Biochemist: The target is a T9SS type A sorting domain-containing protein from Pricia.

Target sequence: MRIFYFSLFLLLTFTLTAQEPADFLNGRKLGTSEVKLYPNPTFGGVVNILTQANADKEITVYDVFGEVVLKDQINGKTLDVSRLAPGVYVLQISEGQQTITRKLVVK

Starting minibinder: SSDDLVTIIAIAARLISLARELKRSEERGDEEEEEEIMRAILSVGKELRKLGEESGQDDLVEAVAREVEEILAQ

Backbone model:
């Protein structure tokens, strides 16, 4: 009976060690959190879309009625939103096979 | 028509409810839920706009849009 607790403790330490590499591979949630859109709110001009891959992106901006109000392709992180009226928008960011959705507030 | 108006009010209520849900999801930090709710807002908003145009209810639809934007911009 006493050896059972010692074996269970060793098993738990082995699983914790193996999980540290897996925390890096929790990329679905980490990848979502690592897509940064700033400044937000913005007063217009340029917003930055930061991703891990920093690859070519197709950006679609919708108003709250689901109408496309801006569509652009960028090969860096900067999106020009100077033509958007003050309001709330939904950005769809396509990079590779991944699509990310973010809210943008323009003041 | 009164049937179209009732339908528009129901869809508007759903859109406002979704906007409030998005704010609650943002407070929880649940980004996957936030993205799902944002997609629903676009779909319901598109339906509301279409019915408003077909029914001559553009003023009501625009008032709903202002309320939704007020909620989401907080």
């Amino acid at each position: 009976m006493r050896i059972f607790y010692f074996s269970l403790f060793l098993l738990l330490t082995f699983t914790l060690t193996a999980q540290e590499p897996a925390d890096f591979l929790n990329g679905r949630k980490l990848g979502t959190s690592e897509v940064k859109l700033y400044p937000n709110p913005t007063f217009g001009g340029v917003v930055n879309i930061l991703t891990q891959a920093n690859a070519d992106k197709e950006i679609t901006v919708y108003d709250v009625f689901g109408e496309v109000v801006l569509k652009d392709q960028i090969n860096g992180k900067t999106l020009d939103v100077s033509r958007l009226a003050p309001g709330v928008y939904v950005l769809q960011i396509s990079e590779g096979q991944q699509t990310i959705t973010r809210k943008l507030v323009v003041k | 028509s009164s049937d179209d108006l009732v339908t528009i009010i129901a869809i508007a209520a759903r859109l406002i409810s979704l906007a409030r849900e998005l704010k609650r999801s943002e407070e929880r930090g649940d980004e996957e839920e936030e993205e799902e709710i944002m997609r629903a807002i676009l779909s319901v908003g598109k339906e509301l706009r279409k019915l408003g145009e077909e029914s001559g209810q553009d003023d009501l639809v625009e008032a709903v849009a202002r309320e939704v934007e007020e909620i989401l911009a907080q």

Structural biologist: All structures and binding effects here are computed predictions, not experimental measurements.

Biochemist: What does Gly45→Val + Arg49→Phe + Glu62→Met + Glu69→Tyr do to the binder?

Structural biologist: It scores far below the starting design, with no reliable binding pose. Originally, binder Gly45 in helix 2 and Glu62 in helix 3 graze target Phe65, Arg49 rests against it, and Glu69 lies on target Val64 and Val88. Any of the four mutations could be responsible, so the start remains the working design.

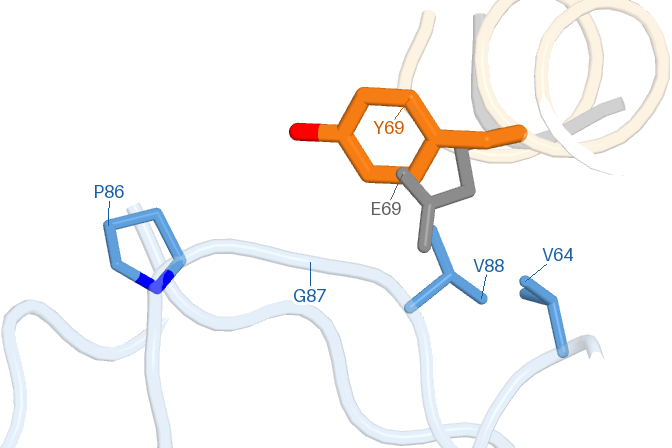
Glu69→Tyr near target Val64, Pro86, Gly87 and Val88, with the old side chain gray, the new one orange and target residues blue. In every panel, a dashed line is a polar contact in that particular model; the discussion ignores those that don't recur across predictions.

Biochemist: And Glu35→His + Ile41→Trp + Glu69→Ile + Ala73→Ile?

Structural biologist: This variant falls far below the working design. Binder His35, in helix 2, still hydrogen-bonds to target Thr101, but glutamate's salt bridge to target Arg102 is gone. Trp41 hydrogen-bonds to the target's Val64 backbone and reaches its Val90, while target Val88 loses position 69 and gains Ile73. The new contacts may not repay the lost charge pair.

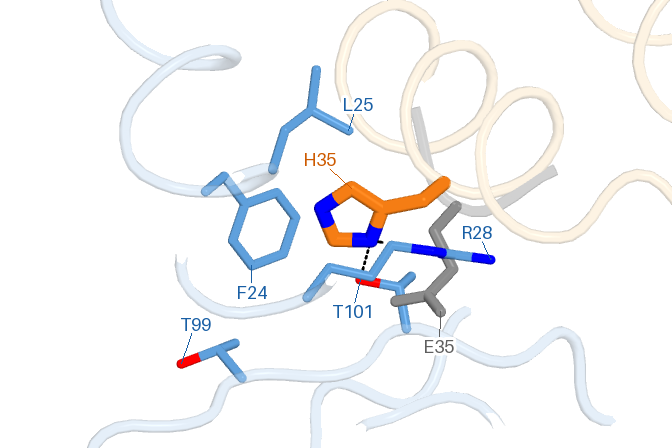
Glu35→His near target Arg28, Thr99 and Thr101, with the old binder laid onto the new pose.

Biochemist: How does Gly45→Phe + Ala73→Tyr fare?

Structural biologist: It scores far below the working design. Both rings find partners, Phe45 on target Val64 and Tyr73 on target Gly87, Val88 and Val105. However, binder Lys46 loses its backbone hydrogen bond to target Phe65, and binder Met38 leaves target Thr101 and Arg102. Added bulk probably unseats helix 2.

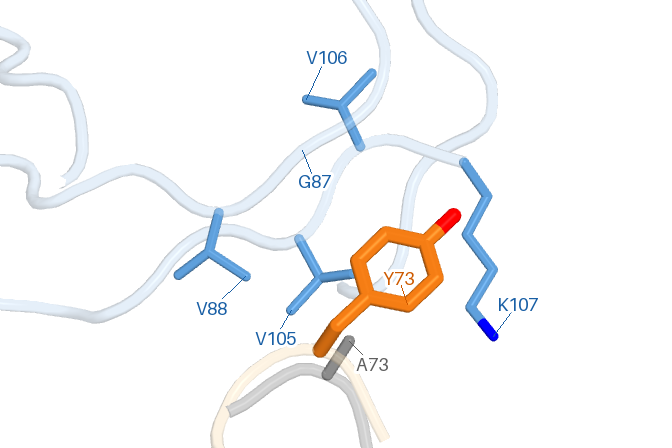
Ala73→Tyr beside target Gly87, Val88, Val105 and Lys107.

Biochemist: What about Gly45→Gln + Leu72→Met?

Structural biologist: The score is below the working design's. Gln45 hydrogen-bonds to the target's Val64 backbone, and Met72, ending helix 3, keeps leucine's contacts while also lying against target Lys103. Yet binder Glu35 loses its salt bridge, and the backbone bond to target Phe65 breaks again, suggesting that a side chain at 45 interferes with it.

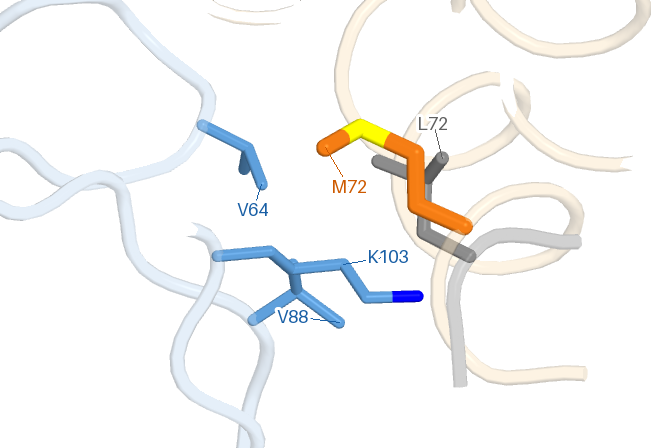
Leu72→Met with target Val64, Val88 and Lys103.

Biochemist: Take Glu31→Ile + Leu42→Phe + Arg49→Met + Glu69→Gln.

Structural biologist: That lands far below the working design, and no dependable pose emerges. All four original residues touch the target, with binder Glu31 hydrogen-bonding to the target's Ser33 backbone and binder Leu42 nestling against target Tyr62, Gly66 and Val90. A rigid ring might fit there poorly, but the cause cannot be singled out.

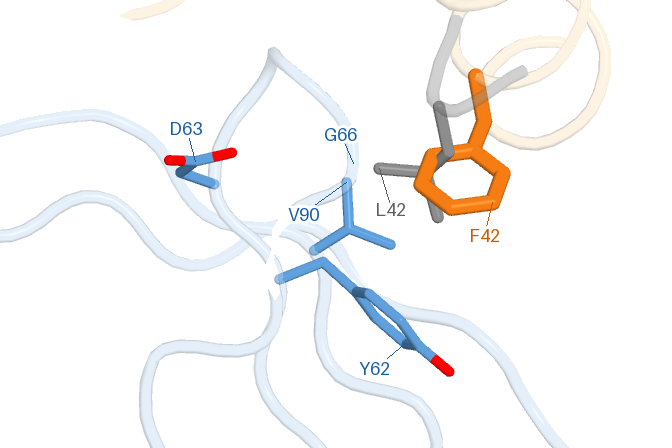
Leu42→Phe among target Tyr62, Asp63, Gly66 and Val90.

Biochemist: What happens with Leu18→Ile + Ala73→His?

Structural biologist: It scores far below the working design. Binder position 18, in helix 1, has no lasting target contact either way. His73, in the binder's tail, meets target Val88, Val105 and Lys107, where alanine only brushed the valines. The contacts don't explain the drop, though a β-branched isoleucine could disturb helix 1.

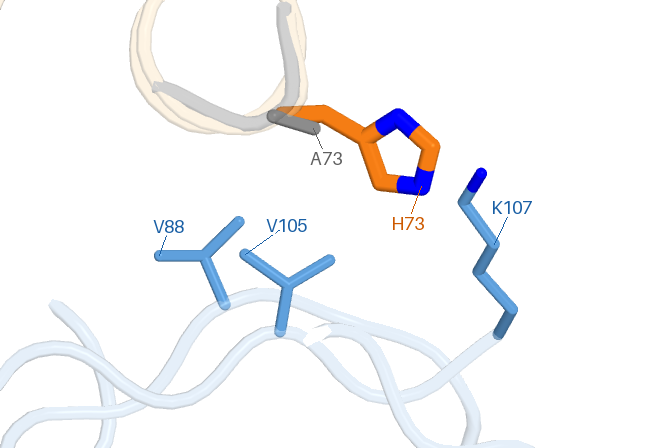
Ala73→His beside target Val88, Val105 and Lys107.

Biochemist: And Leu42→Val + Gly45→Leu + Ala65→Phe + Val68→Leu?

Structural biologist: Far below the working design, without a trustworthy pose. Binder Gly45, Ala65 and Val68 sit against the target's Val64–Phe65 loop, and all three grow, while position 42 shrinks. My inference is that this hydrophobic loop needs the room that smaller binder residues leave it.

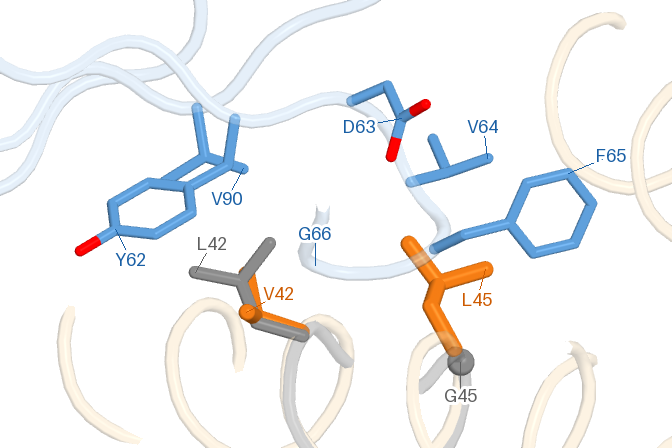
Leu42→Val + Gly45→Leu near target Tyr62, Val64, Phe65 and Val90, with the variant laid onto the earlier pose.

Biochemist: Where does Leu22→Tyr + Glu69→Asp come out?

Structural biologist: It ends up far below the working design. Tyr22, in helix 1, leans on target Lys103, which leucine hardly reached. The shorter Asp69 keeps target Val88 but loses Val64, and binder Met38 loses target Arg102. Aspartate offers those valines less hydrocarbon and favors helices less, which may contribute.

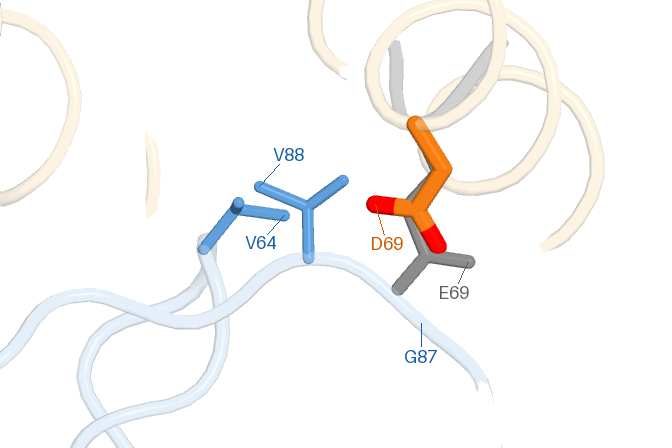
Glu69→Asp near target Val64, Gly87 and Val88.

Biochemist: What of Glu35→Tyr + Leu42→Tyr?

Structural biologist: The pair scores far below the working design and yields no convincing pose. Tyr35 cannot replace glutamate's charge pairing with target Arg102, and Tyr42 brings a large ring and a hydroxyl to leucine's place beside target Tyr62 and Val90. Either could plausibly dislodge helix 2.

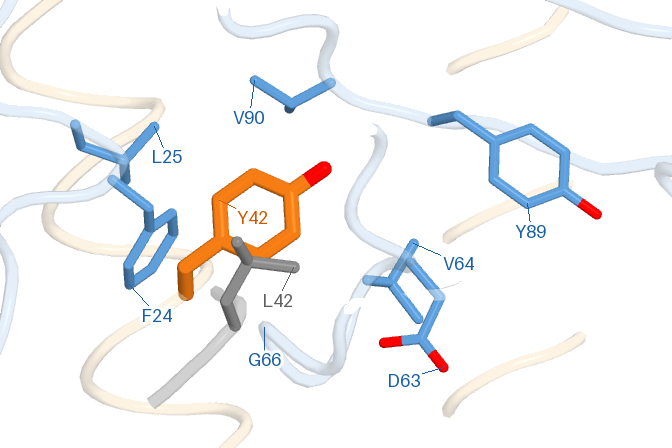
Leu42→Tyr near target Asp63, Val64, Gly66 and Val90.

Biochemist: How about Met38→Leu + Lys46→Arg?

Structural biologist: This scores above the working design and replaces it. Leu38 covers the same target residues as methionine, Val90, Thr101, Arg102 and Lys103, perhaps with less flexibility to lose on binding. Arg46 keeps the backbone bond to target Phe65 and also lies against target Gly66, hydrogen-bonding to its backbone. Either mutation, or both, may supply the gain.

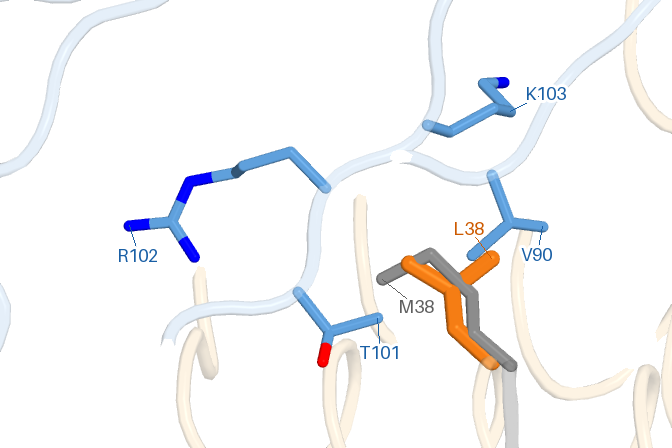
Met38→Leu against target Val90, Thr101, Arg102 and Lys103.

Biochemist: On that background, what does Glu32→Gln + Leu38→Phe + Leu42→Ala + Ala65→Thr give?

Structural biologist: A score far below the working design's. Of leucine's four target partners, Phe38 keeps only Val90, and Ala42 trades its former neighbors for target Phe65. Binder Glu35 loses both its salt bridge and its bond to the target's Thr101 backbone. Gln32 stays off the interface and Thr65 still touches target Phe65, so suspicion falls on the leucine replacements.

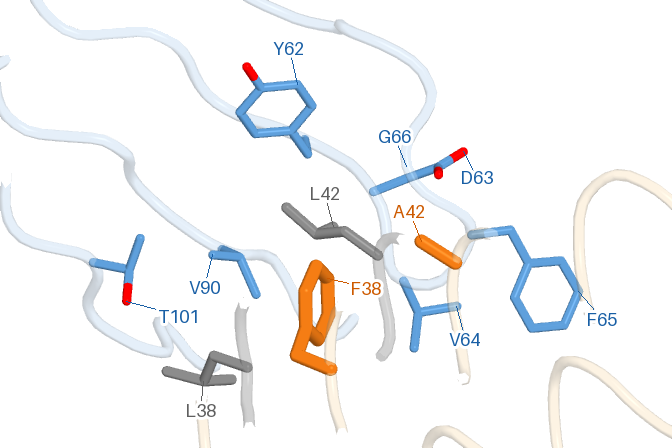
Leu38→Phe + Leu42→Ala near target Tyr62, Phe65, Val90 and Thr101.

Biochemist: And Ile41→Val + Arg49→Ala + Glu69→Leu + Leu72→Ile?

Structural biologist: The variant drops far below the working design, and the pose moves. Leu69 exchanges target Val64 for Gly87, and binder Leu42 loses target Gly66. Val41 still skims target Val64, Ala49 still meets target Phe65, and Ile72 keeps its backbone bond to target Lys103. These modest contact changes leave so large a loss unexplained.

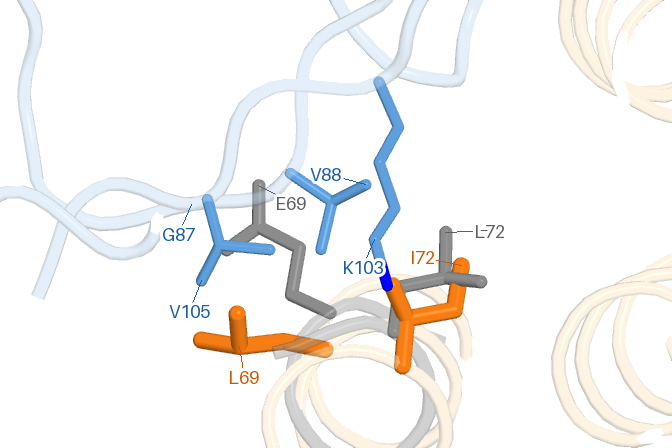
Leu72→Ile + Glu69→Leu near target Gly87, Val88 and Lys103, with the old binder laid onto the new pose.

Biochemist: What about Glu31→Thr + Arg49→Lys + Leu60→Ile + Glu69→Tyr?

Structural biologist: It scores above the working design, and all four mutations carry forward. Thr31 rests on target Ser33, giving up a salt bridge that Glu31 makes with target Arg102 in the previous design. Lys49 stays on target Phe65, and Ile60 is off the interface. Tyr69 leaves target Val64 to lie on Gly87 and Val88, where glycine may leave room for a flat ring. Binder Ile41 settles onto target Val64, and binder Ala73 gains a backbone hydrogen bond to target Lys107. Tyr69 also appears in the first variant, so its surroundings seem to matter, and it cannot take sole credit.

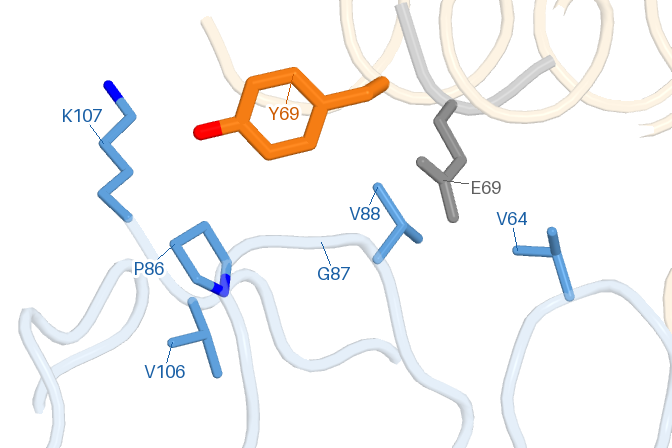
Glu69→Tyr near target Val64, Gly87, Val88 and Lys107.

Biochemist: How does Gly45→Ile + Leu72→Gln compare?

Structural biologist: It sits far below the new working design. Gln72 adds a hydrogen bond to target Lys103, and Ile45 presses on target Val64 and Phe65. But binder Leu38 loses target Val90, binder Ile41 loses target Val64, and the backbone bond to target Phe65 disappears. Once more, filling position 45 seems to prop helix 2 away.

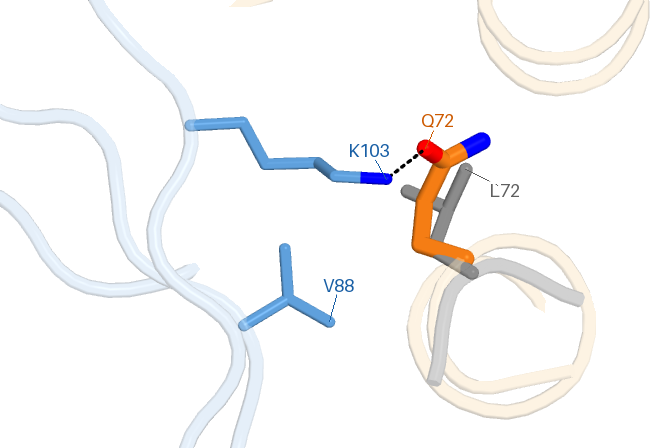
Leu72→Gln beside target Val88 and Lys103.

Biochemist: And Arg46→Met + Val61→Ile?

Structural biologist: That scores about level with the working design, which is kept. Met46 retains the backbone bond to target Phe65 and the contact with Gly66, but loses the hydrogen bond to the latter. Ile61, in helix 3, touches target Phe65 as valine did. Arginine's extra bond therefore looks dispensable, unless Ile61 compensates.

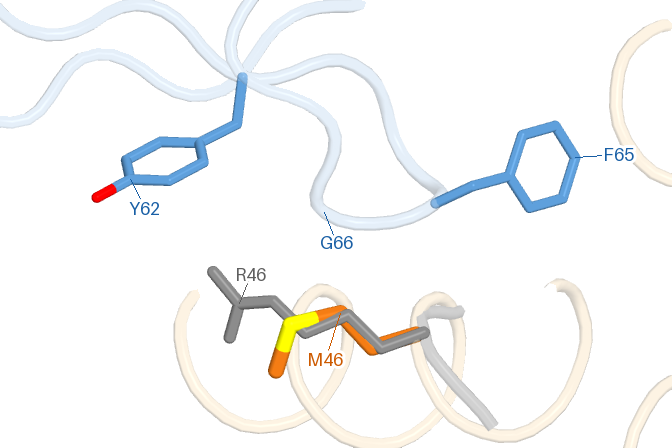
Arg46→Met near target Tyr62, Phe65 and Gly66.

Biochemist: What comes of Ala13→Arg + Ser43→Val + Leu51→Val + Ala73→Ser?

Structural biologist: The score is essentially unchanged, so the working design stays. Binder positions 13, 43 and 51 make no sustained target contact before or after. Ser73 preserves the bond to target Lys107, as expected for a small residue bonding through its backbone. Binder Ile41 slips off target Val64 at no apparent cost.

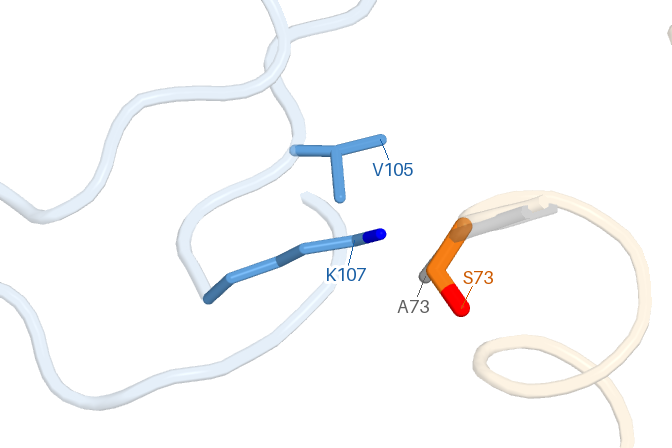
Ala73→Ser beside target Val105 and Lys107.

Biochemist: What is the result of Glu35→Arg + Leu38→Glu + Leu72→Tyr + Ala73→Trp?

Structural biologist: It scores far below the working design. Arg35 puts a positive charge beside target Arg102, replacing attraction with likely repulsion. Glu38 hydrogen-bonds to target Thr101 and the Lys103 backbone but abandons the hydrophobic Val90. Tyr72 reaches target Val105 yet loses the backbone bond to Lys103, while Trp73 lies along target Lys107 and binder Tyr69 leaves target Val88. Several of these changes could share the blame.

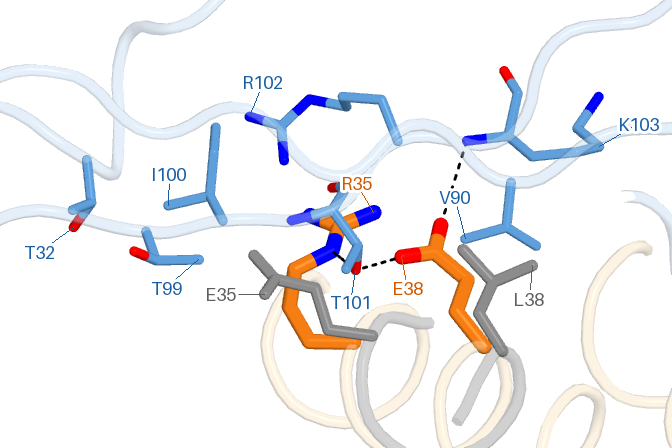
Leu38→Glu + Glu35→Arg near target Val90, Thr101, Arg102 and Lys103.

Biochemist: Which design is best overall?

Structural biologist: The one carrying Glu31→Thr + Met38→Leu + Lys46→Arg + Arg49→Lys + Leu60→Ile + Glu69→Tyr. It scores above the start, with a confidently predicted interface.

Final sequence: SSDDLVTIIAIAARLISLARELKRSEERGDTEEEEEILRAILSVGRELKKLGEESGQDDIVEAVAREVYEILAQ

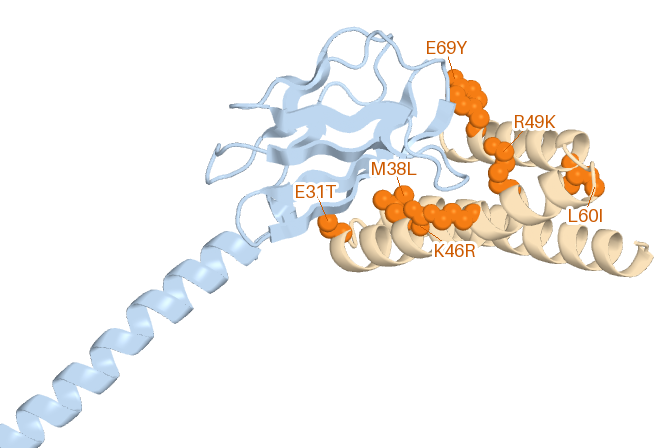
The whole final complex, with the target pale blue, the binder pale orange and side chains that differ from the start as orange spheres.

Biochemist: So what does this target want from a binder?

Structural biologist: The predictions favor a close fit by helices 2 and 3, though every variant combines mutations, so individual preferences are inferences. Binder Glu35 supplies an acid for target Arg102 and hydrogen-bonds to target Thr101, while binder Glu26 pairs with target Lys103. Leucines at binder positions 38, 42 and 72 cover the target surface around Val90, Tyr62 and Val88, and Tyr69, in the right context, lies over target Gly87 and Val88.

Around the target's Val64–Phe65 loop, the favored binder keeps Gly45 and a small residue at 65, with Lys49 and valine or isoleucine at 61 against the target's ring. Position 46 bonds through its backbone and accepts arginine or methionine, and position 73 does best as alanine or serine.

The things to avoid are a side chain at 45, aromatic rings at 38 or 42, bulk at 73 and loss of the acid at 35. Larger residues often add contacts here, but frequently at the expense of existing backbone bonds and packing.